# Mutating a minibinder against a DUF4177 protein

A tyrosine on an exposed β-strand marks this site on the DUF4177 domain-containing protein from Rhodobacterales. It offers a partner both an aromatic ring to lean against and a backbone to pair with.

Target sequence: MSTWEYKVVPAPKKGTKVRGIKGPEERFAHTLETLMNEMGIIGWEFQRVEILPSLERSGLTGTTTEWRNILVFRRPRTEKN

Starting minibinder, 74 residues: SNWPSYTKDFNFKSPEAPERTLTAMLRAMLRIVLKNPKAEIILHVESDFPNARITVEAADPKDVAELKKVLKAQ

The predicted pose of the binder on its target:
């Protein structure tokens, strides 16, 4: 028997600029780490990434499919205040 | 929290069905959050295969209604 709460957060597309962290890959990694640690402080465990298609307007007249990453978080269902 | 909610009880017919249902619900939640990043949605899953109880809970009743349609289709 398992009891879980699930929450989804769209993954950031790029990292936030942070003093002392340079390159886009390093900034992105730091942004994800911060998000996961902040969620962890309030009890949410990162579980997995899901990828979903999203229809986006493209160019002159078209629509393109853009794949979006989402972060799935979960926590045991224990509602204590 | 006194958020509106909807609950469906399941008796799954195959071991793959719970994961398909969970994935469908998470994808529906994403579609809502992509349109409104401030949306507040929680999915509660209580499972003891083949039985499960799945609850959608959201601050906005319109989000509950949309997720209810997806959950009922499962």
């Amino acid at each position: 028997m398992s009891t879980w709460e699930y929450k989804v957060v769209p993954a950031p597309k790029k990292g936030t600029k942070v003093r002392g962290i340079k390159g886009p890959e390093e900034r992105f990694a730091h942004t994800l780490e911060t998000l996961m640690n902040e969620m962890g402080i309030i009890g949410w465990e990162f579980q997995r990434v899901e990828i979903l298609p999203s229809l986006e307007r493209s160019g002159l007249t078209g629509t393109t499919t853009e794949w979006r990453n989402i972060l799935v978080f979960r926590r045991p269902r224990t509602e204590k205040n | 929290s006194n958020w509106p909610s909807y609950t469906k009880d399941f008796n799954f017919k195959s071991p793959e069905a719970p994961e398909r249902t969970l994935t469908a619900m998470l994808r529906a939640m994403l579609r809502i959050v992509l349109k409104n990043p401030k949306a507040e949605i929680i999915l509660h899953v209580e499972s003891d295969f083949p039985n499960a109880r799945i609850t959608v809970e959201a601050a906005d009743p319109k989000d509950v209604a949309e997720l209810k349609k997806v959950l009922k289709a499962q």

Computation, rather than measurement, supplies every structure here and every verdict on whether a mutation strengthens, weakens or maintains binding.

In the starting model, the binder's second strand pairs with target S2, W4 and Y6, while its first helix lies across target Y6, V8, P10, L52, I70 and V72. This design is the first running best, and each round mutates whichever design then holds that place.

## Round 1: L71A

The binder with L71A is predicted to match the running best. Position 71 lies in the binder's second helix, where neither leucine nor alanine keeps in contact with the target. The mutation is not kept.

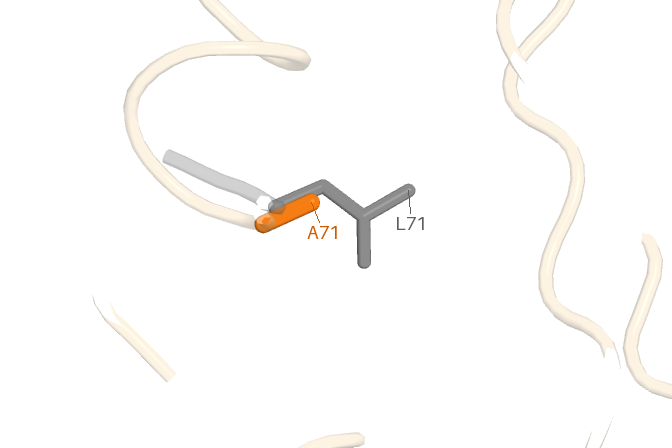
L71A has no target residue near enough to draw; close-ups show old side chains in gray, new ones in orange and target residues in blue. Dashes in these pictures mark polar contacts in a single prediction; the text follows the consensus of the predictions, so the two can differ.

## Round 2: L43M

If L43M is applied, binding is expected to go down. Binder L43, in the second strand, rests against target Y6 and shares a backbone hydrogen bond with it. The mutant cannot be placed reliably, but flexible methionine may support this pairing less well than branched leucine. Leucine stays.

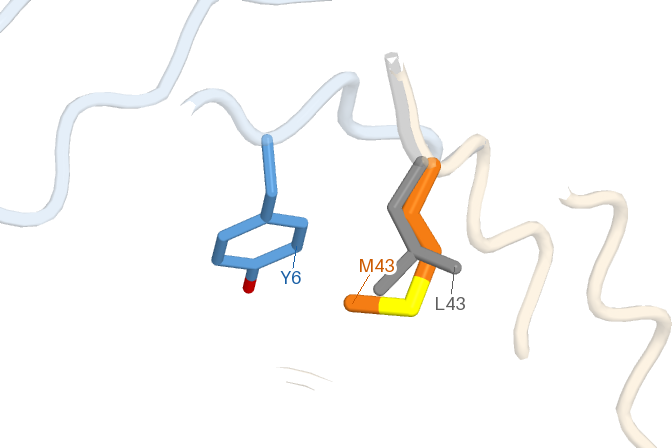
L43M is shown beside target Y6.

## Round 3: M29K

The change is M29K, and the predicted hold on the target is far looser. Binder M29 covers target V8 from the first helix. No dependable complex emerges with lysine, plausibly because burying a charge against valine is costly. The mutation is dropped.

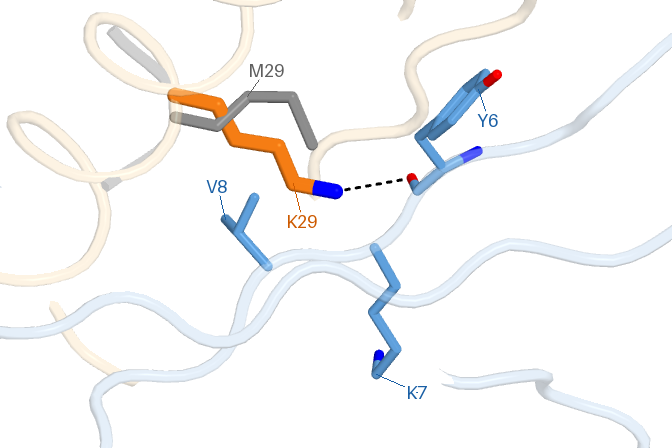
M29K is shown with target Y6, K7 and V8.

## Round 4: L22D+T23V

The binder with L22D+T23V is predicted to fall far short of the running best. In the first helix, L22 leans on target Y6, while T23 only grazes target R48 and E50. The mutant's placement is uncertain. Aspartate is probably a poor partner for the ring, although either mutation could be responsible, and neither is kept.

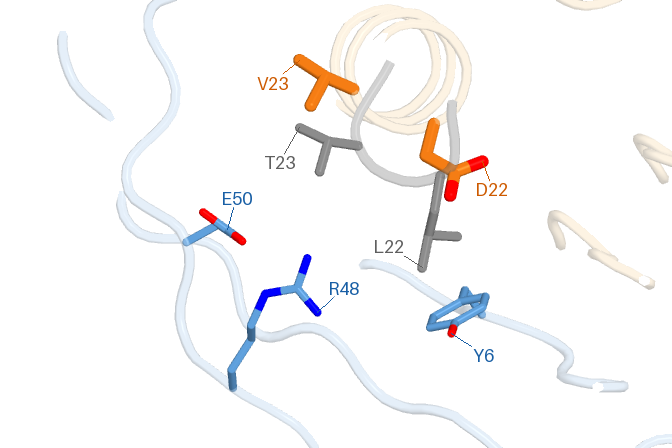
L22D+T23V is shown with target Y6, R48 and E50.

## Round 5: L26P+L34M

With L26P+L34M applied, predicted binding drops sharply. Binder L26 sits against target Y6 and V72, and binder L34 against target R68. The mutant yields no trustworthy arrangement. Proline, lacking a backbone amide hydrogen, may disrupt the first helix, but its effect is not isolated. Both mutations are discarded.

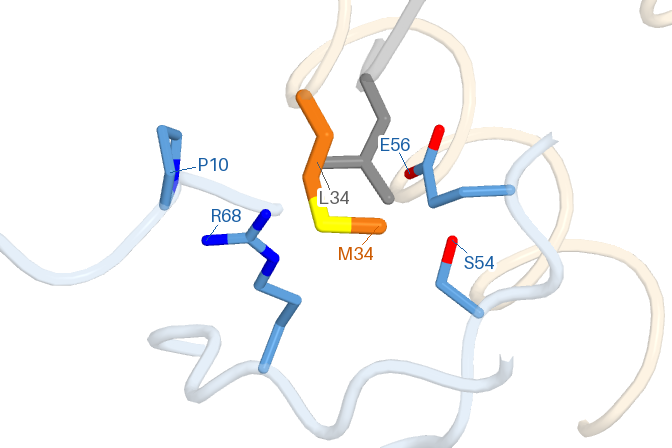
L34M is shown with target P10, S54, E56 and R68.

## Round 6: E19D+L43M

The change is E19D+L43M, and the modelled grip is much looser. Binder E19, in the first helix, forms a salt bridge with target R48, which the shorter aspartate may struggle to reach. However, L43M is already unfavorable alone, and no reliable structure shows what aspartate does. The starting design stands.

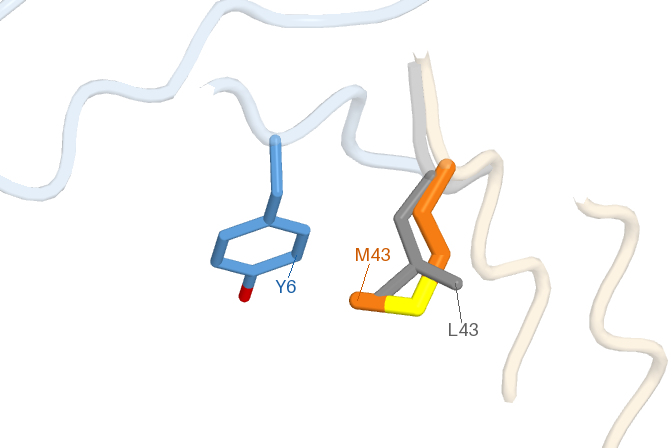
L43M appears next to target Y6.

## Round 7: L30R+L43F

The binder with L30R+L43F is predicted to underperform the running best by a wide margin. Binder L30, in the first helix, meets the hydrophobic target residues L52 and I70. Arginine brings length and charge there, while phenylalanine may crowd the strand pairing at target Y6. With no credible mutant complex, both explanations remain inferences. Neither mutation advances.

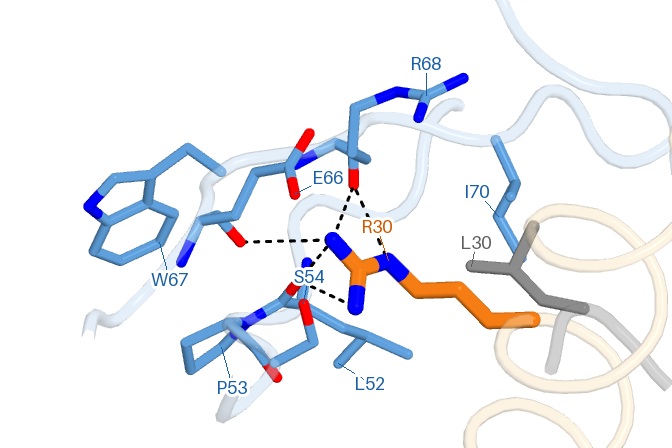
L30R is shown with target residues including L52, R68 and I70.

## Round 8: I41M+H44F

If I41M+H44F is applied, computed binding falls steeply. In the binder's second strand, I41 only brushes target Y6 and K7, whereas H44 hydrogen-bonds to target E5 and R77. Phenylalanine cannot make those bonds, a plausible cause, though the mutant's position is unresolved and I41M may contribute. The pair is dropped.

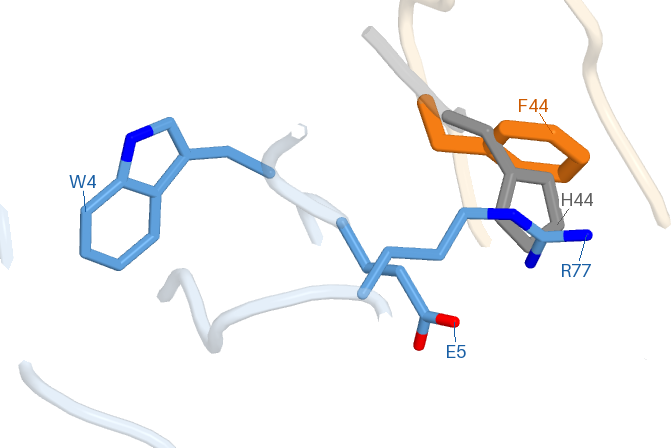
H44F is shown with target W4, E5 and R77.

## Round 9: V33Y

The mutation is V33Y, and the expected hold is far weaker. Binder V33, in the first helix, fits against target P10. Tyrosine may be too large for that space, although the mutant cannot be positioned well enough to tell. Valine remains.

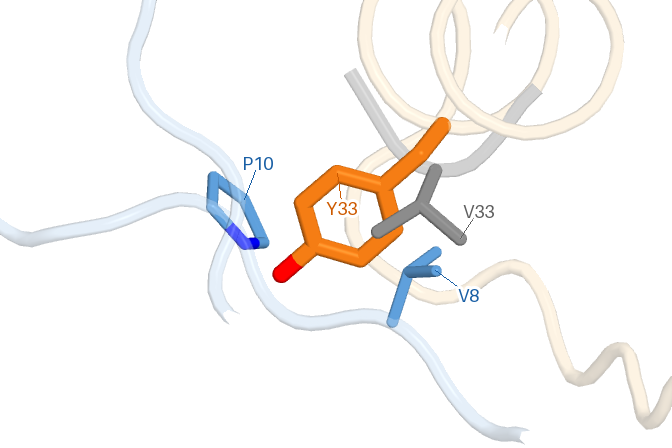
V33Y is shown with target V8 and P10.

## Round 10: E19W+R27V

The binder with E19W+R27V is predicted to trail far behind the running best. Tryptophan removes the charge that pairs with target R48, and valine replaces the long first-helix side chain lying on target L52. Valine is also a weaker helix former. No convincing complex is available to separate these possibilities, and both mutations are set aside.

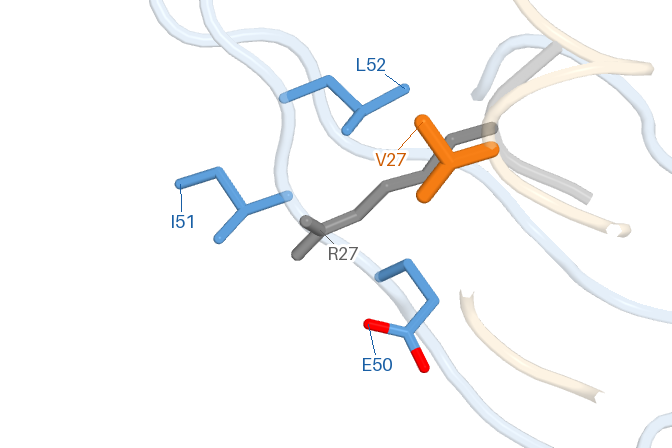
R27V is shown with target E50, I51 and L52.

## Round 11: R27H+I42F

If R27H+I42F is applied, predicted binding stays about flat. Binder H27 preserves the contact with target L52 and adds a hydrogen bond to target E50. On the binder's second strand, F42 still meets target E5 and W44 but loses K7. Gain and loss may cancel, or both may be minor. The running best is unchanged.

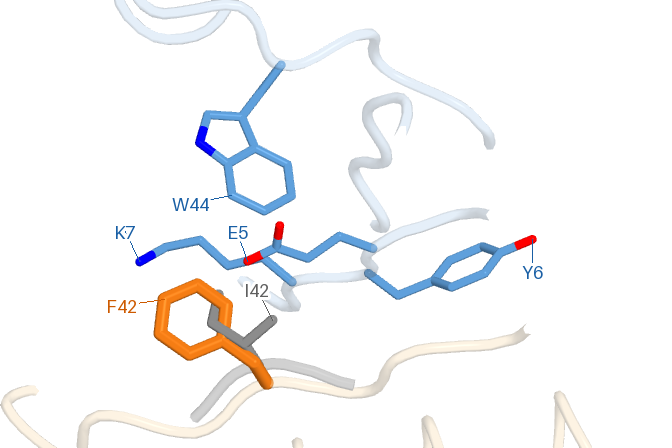
I42F is shown with target E5, Y6, K7 and W44.

## Round 12: L30G+L71A

The change is L30G+L71A, and the predicted hold is far tighter. Where binder L30 presses on target L52 and I70, glycine only skims them and V8. Binder R27 now lies against target E50 and hydrogen-bonds to the backbone of target I51, while binder E19 loses its salt bridge with target R48.

A71 has no lasting target contact and makes little difference in round 1, so L30G is the likely cause. Glycine usually destabilizes a helix, but removing the side chain here may let the helix settle better onto the sheet. Both mutations enter the new running best.

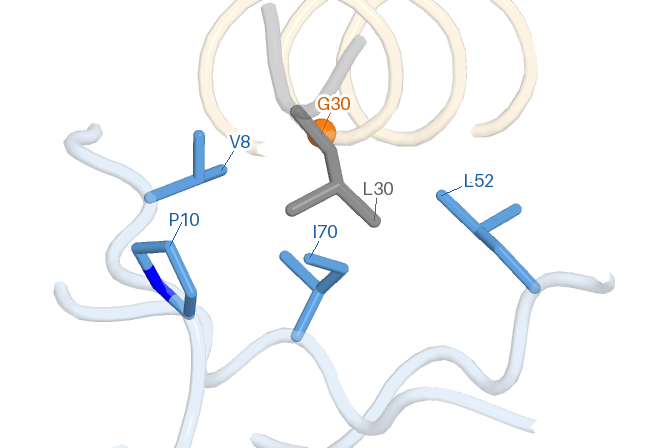
L30G is shown with target V8, P10, L52 and I70.

## Round 13: R27E+V33A

The binder with R27E+V33A is predicted to greatly underperform the new running best. Binder E27 loses arginine's salt bridge to target E50 and its bond to the I51 backbone, and puts a negative charge beside E50. Binder A33 still touches target P10, but it and binder L26 lose target V8. Repulsion and thinner packing may both contribute, and neither mutation is kept.

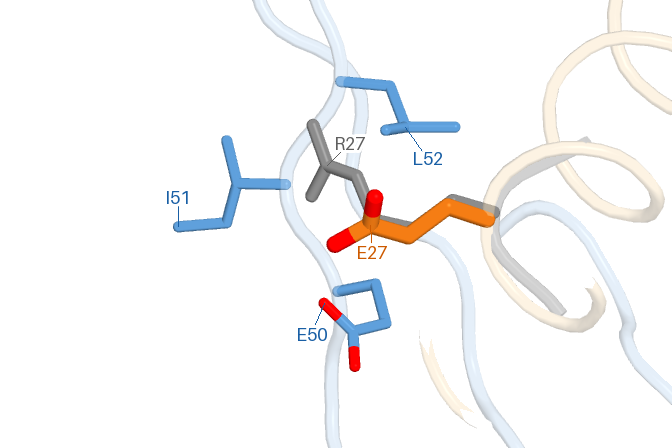
R27E is shown with target E50, I51 and L52.

## Round 14: L26R+L34M

With L26R+L34M applied, binding is expected to stay roughly level. Binder R26 keeps contact with target Y6 and V72, loses V8, and forms a salt bridge with E50 while approaching the like-charged R48. Binder M34 keeps target L52 and R68 but trades P10 and I70 for S54. Elsewhere, binder V33 gains target V9, and binder T23 loses its hydrogen bond to target R48.

Arginine's hydrocarbon stem apparently stands in for leucine, with the other changes perhaps balancing out. The pair is not adopted.

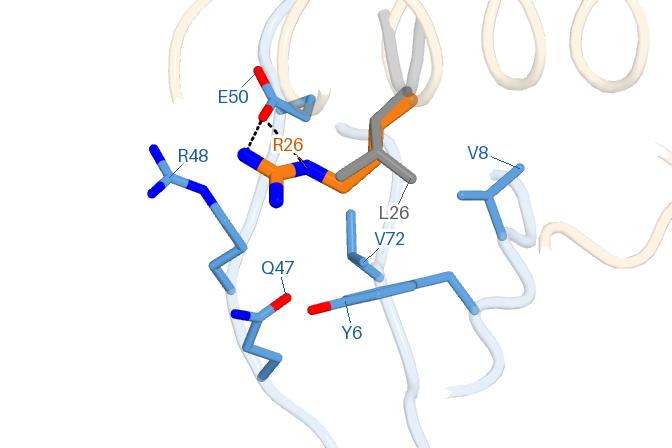
L26R is shown with target residues including Y6, R48, E50 and V72.

## Round 15: E16A

The mutation is E16A, and the computed hold is tighter. Neither side chain at this first-helix position engages the target consistently. Elsewhere, binder S47 regains a hydrogen bond to target S2, and binder L34 loses contact with target P10. These shifts do not clearly explain the gain. E16A joins the running best.

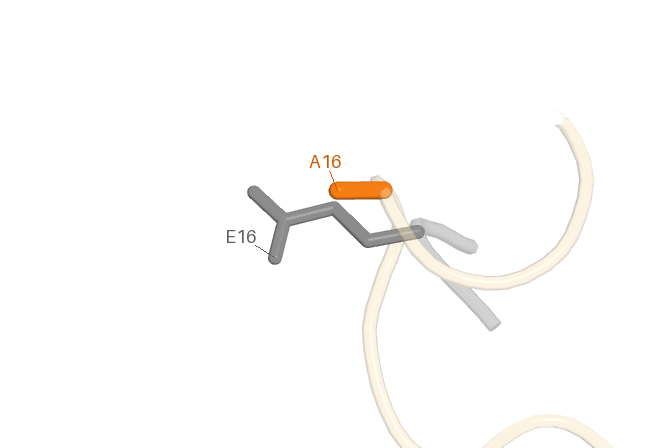
E16A is shown with no target residue close enough to draw.

## Round 16: S47Y

The binder with S47Y is predicted to perform about as well as the running best. Tyrosine gives up serine's additional hydrogen bond to target S2, but the second strand's backbone bond to S2 survives, suggesting that the side chain matters little here. Serine stays.

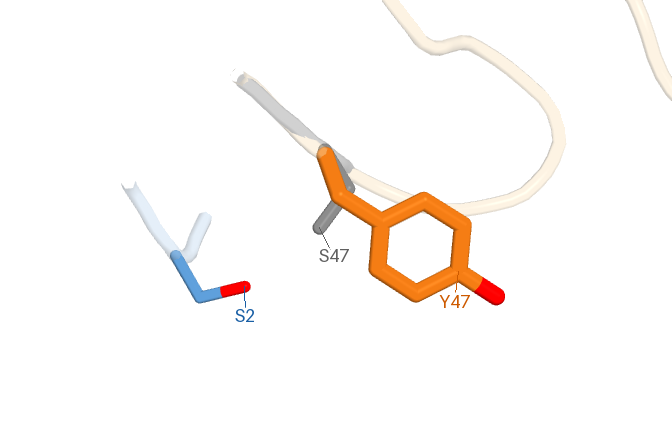
S47Y is shown beside target S2.

## What this target wants from a binder

The best design overall carries E16A+L30G+L71A and is predicted to bind far better than the start, with a confidently modelled interface.

Final sequence: SNWPSYTKDFNFKSPAAPERTLTAMLRAMGRIVLKNPKAEIILHVESDFPNARITVEAADPKDVAELKKVAKAQ

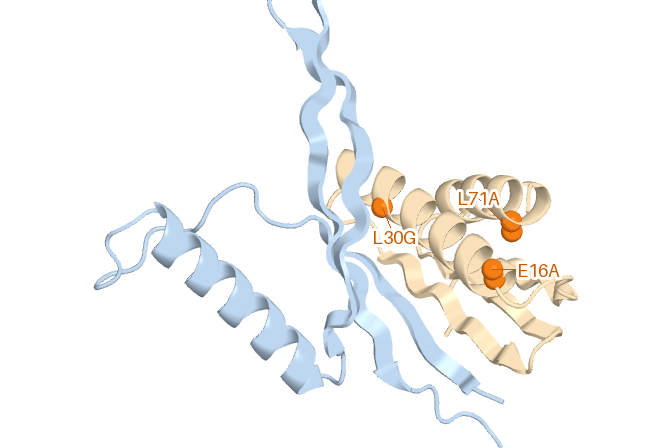
The final complex shows the target in pale blue and the binder in pale orange, with side chains that differ from the start as orange spheres.

The predictions favor a binder strand whose positions 43, 45 and 47 pair with the backbone of target Y6, W4 and S2. Leucine is preferred to methionine at 43, and a hydrogen-bonding residue such as histidine at 44 appears to suit target E5 and R77.

On the binder's helix, they favor hydrophobic contact from L22 and L26 to target Y6, from M29 to target V8, and from compact V33 to target P10. Position 30 appears best with glycine facing target L52 and I70. Polar contacts border this patch in the final model: binder T23 and E19, its salt bridge restored, engage target R48, and binder R27 pairs with target E50. Alanine is preferred to glutamate at binder position 16, for unclear reasons.

The predictions disfavor lysine at binder position 29 and tyrosine at 33. Paired mutations also argue, less directly, against acidic residues at 22 or 27, proline at 26 and arginine at 30. Charge seems tolerable where it finds an opposite partner, as binder R26 does in target E50.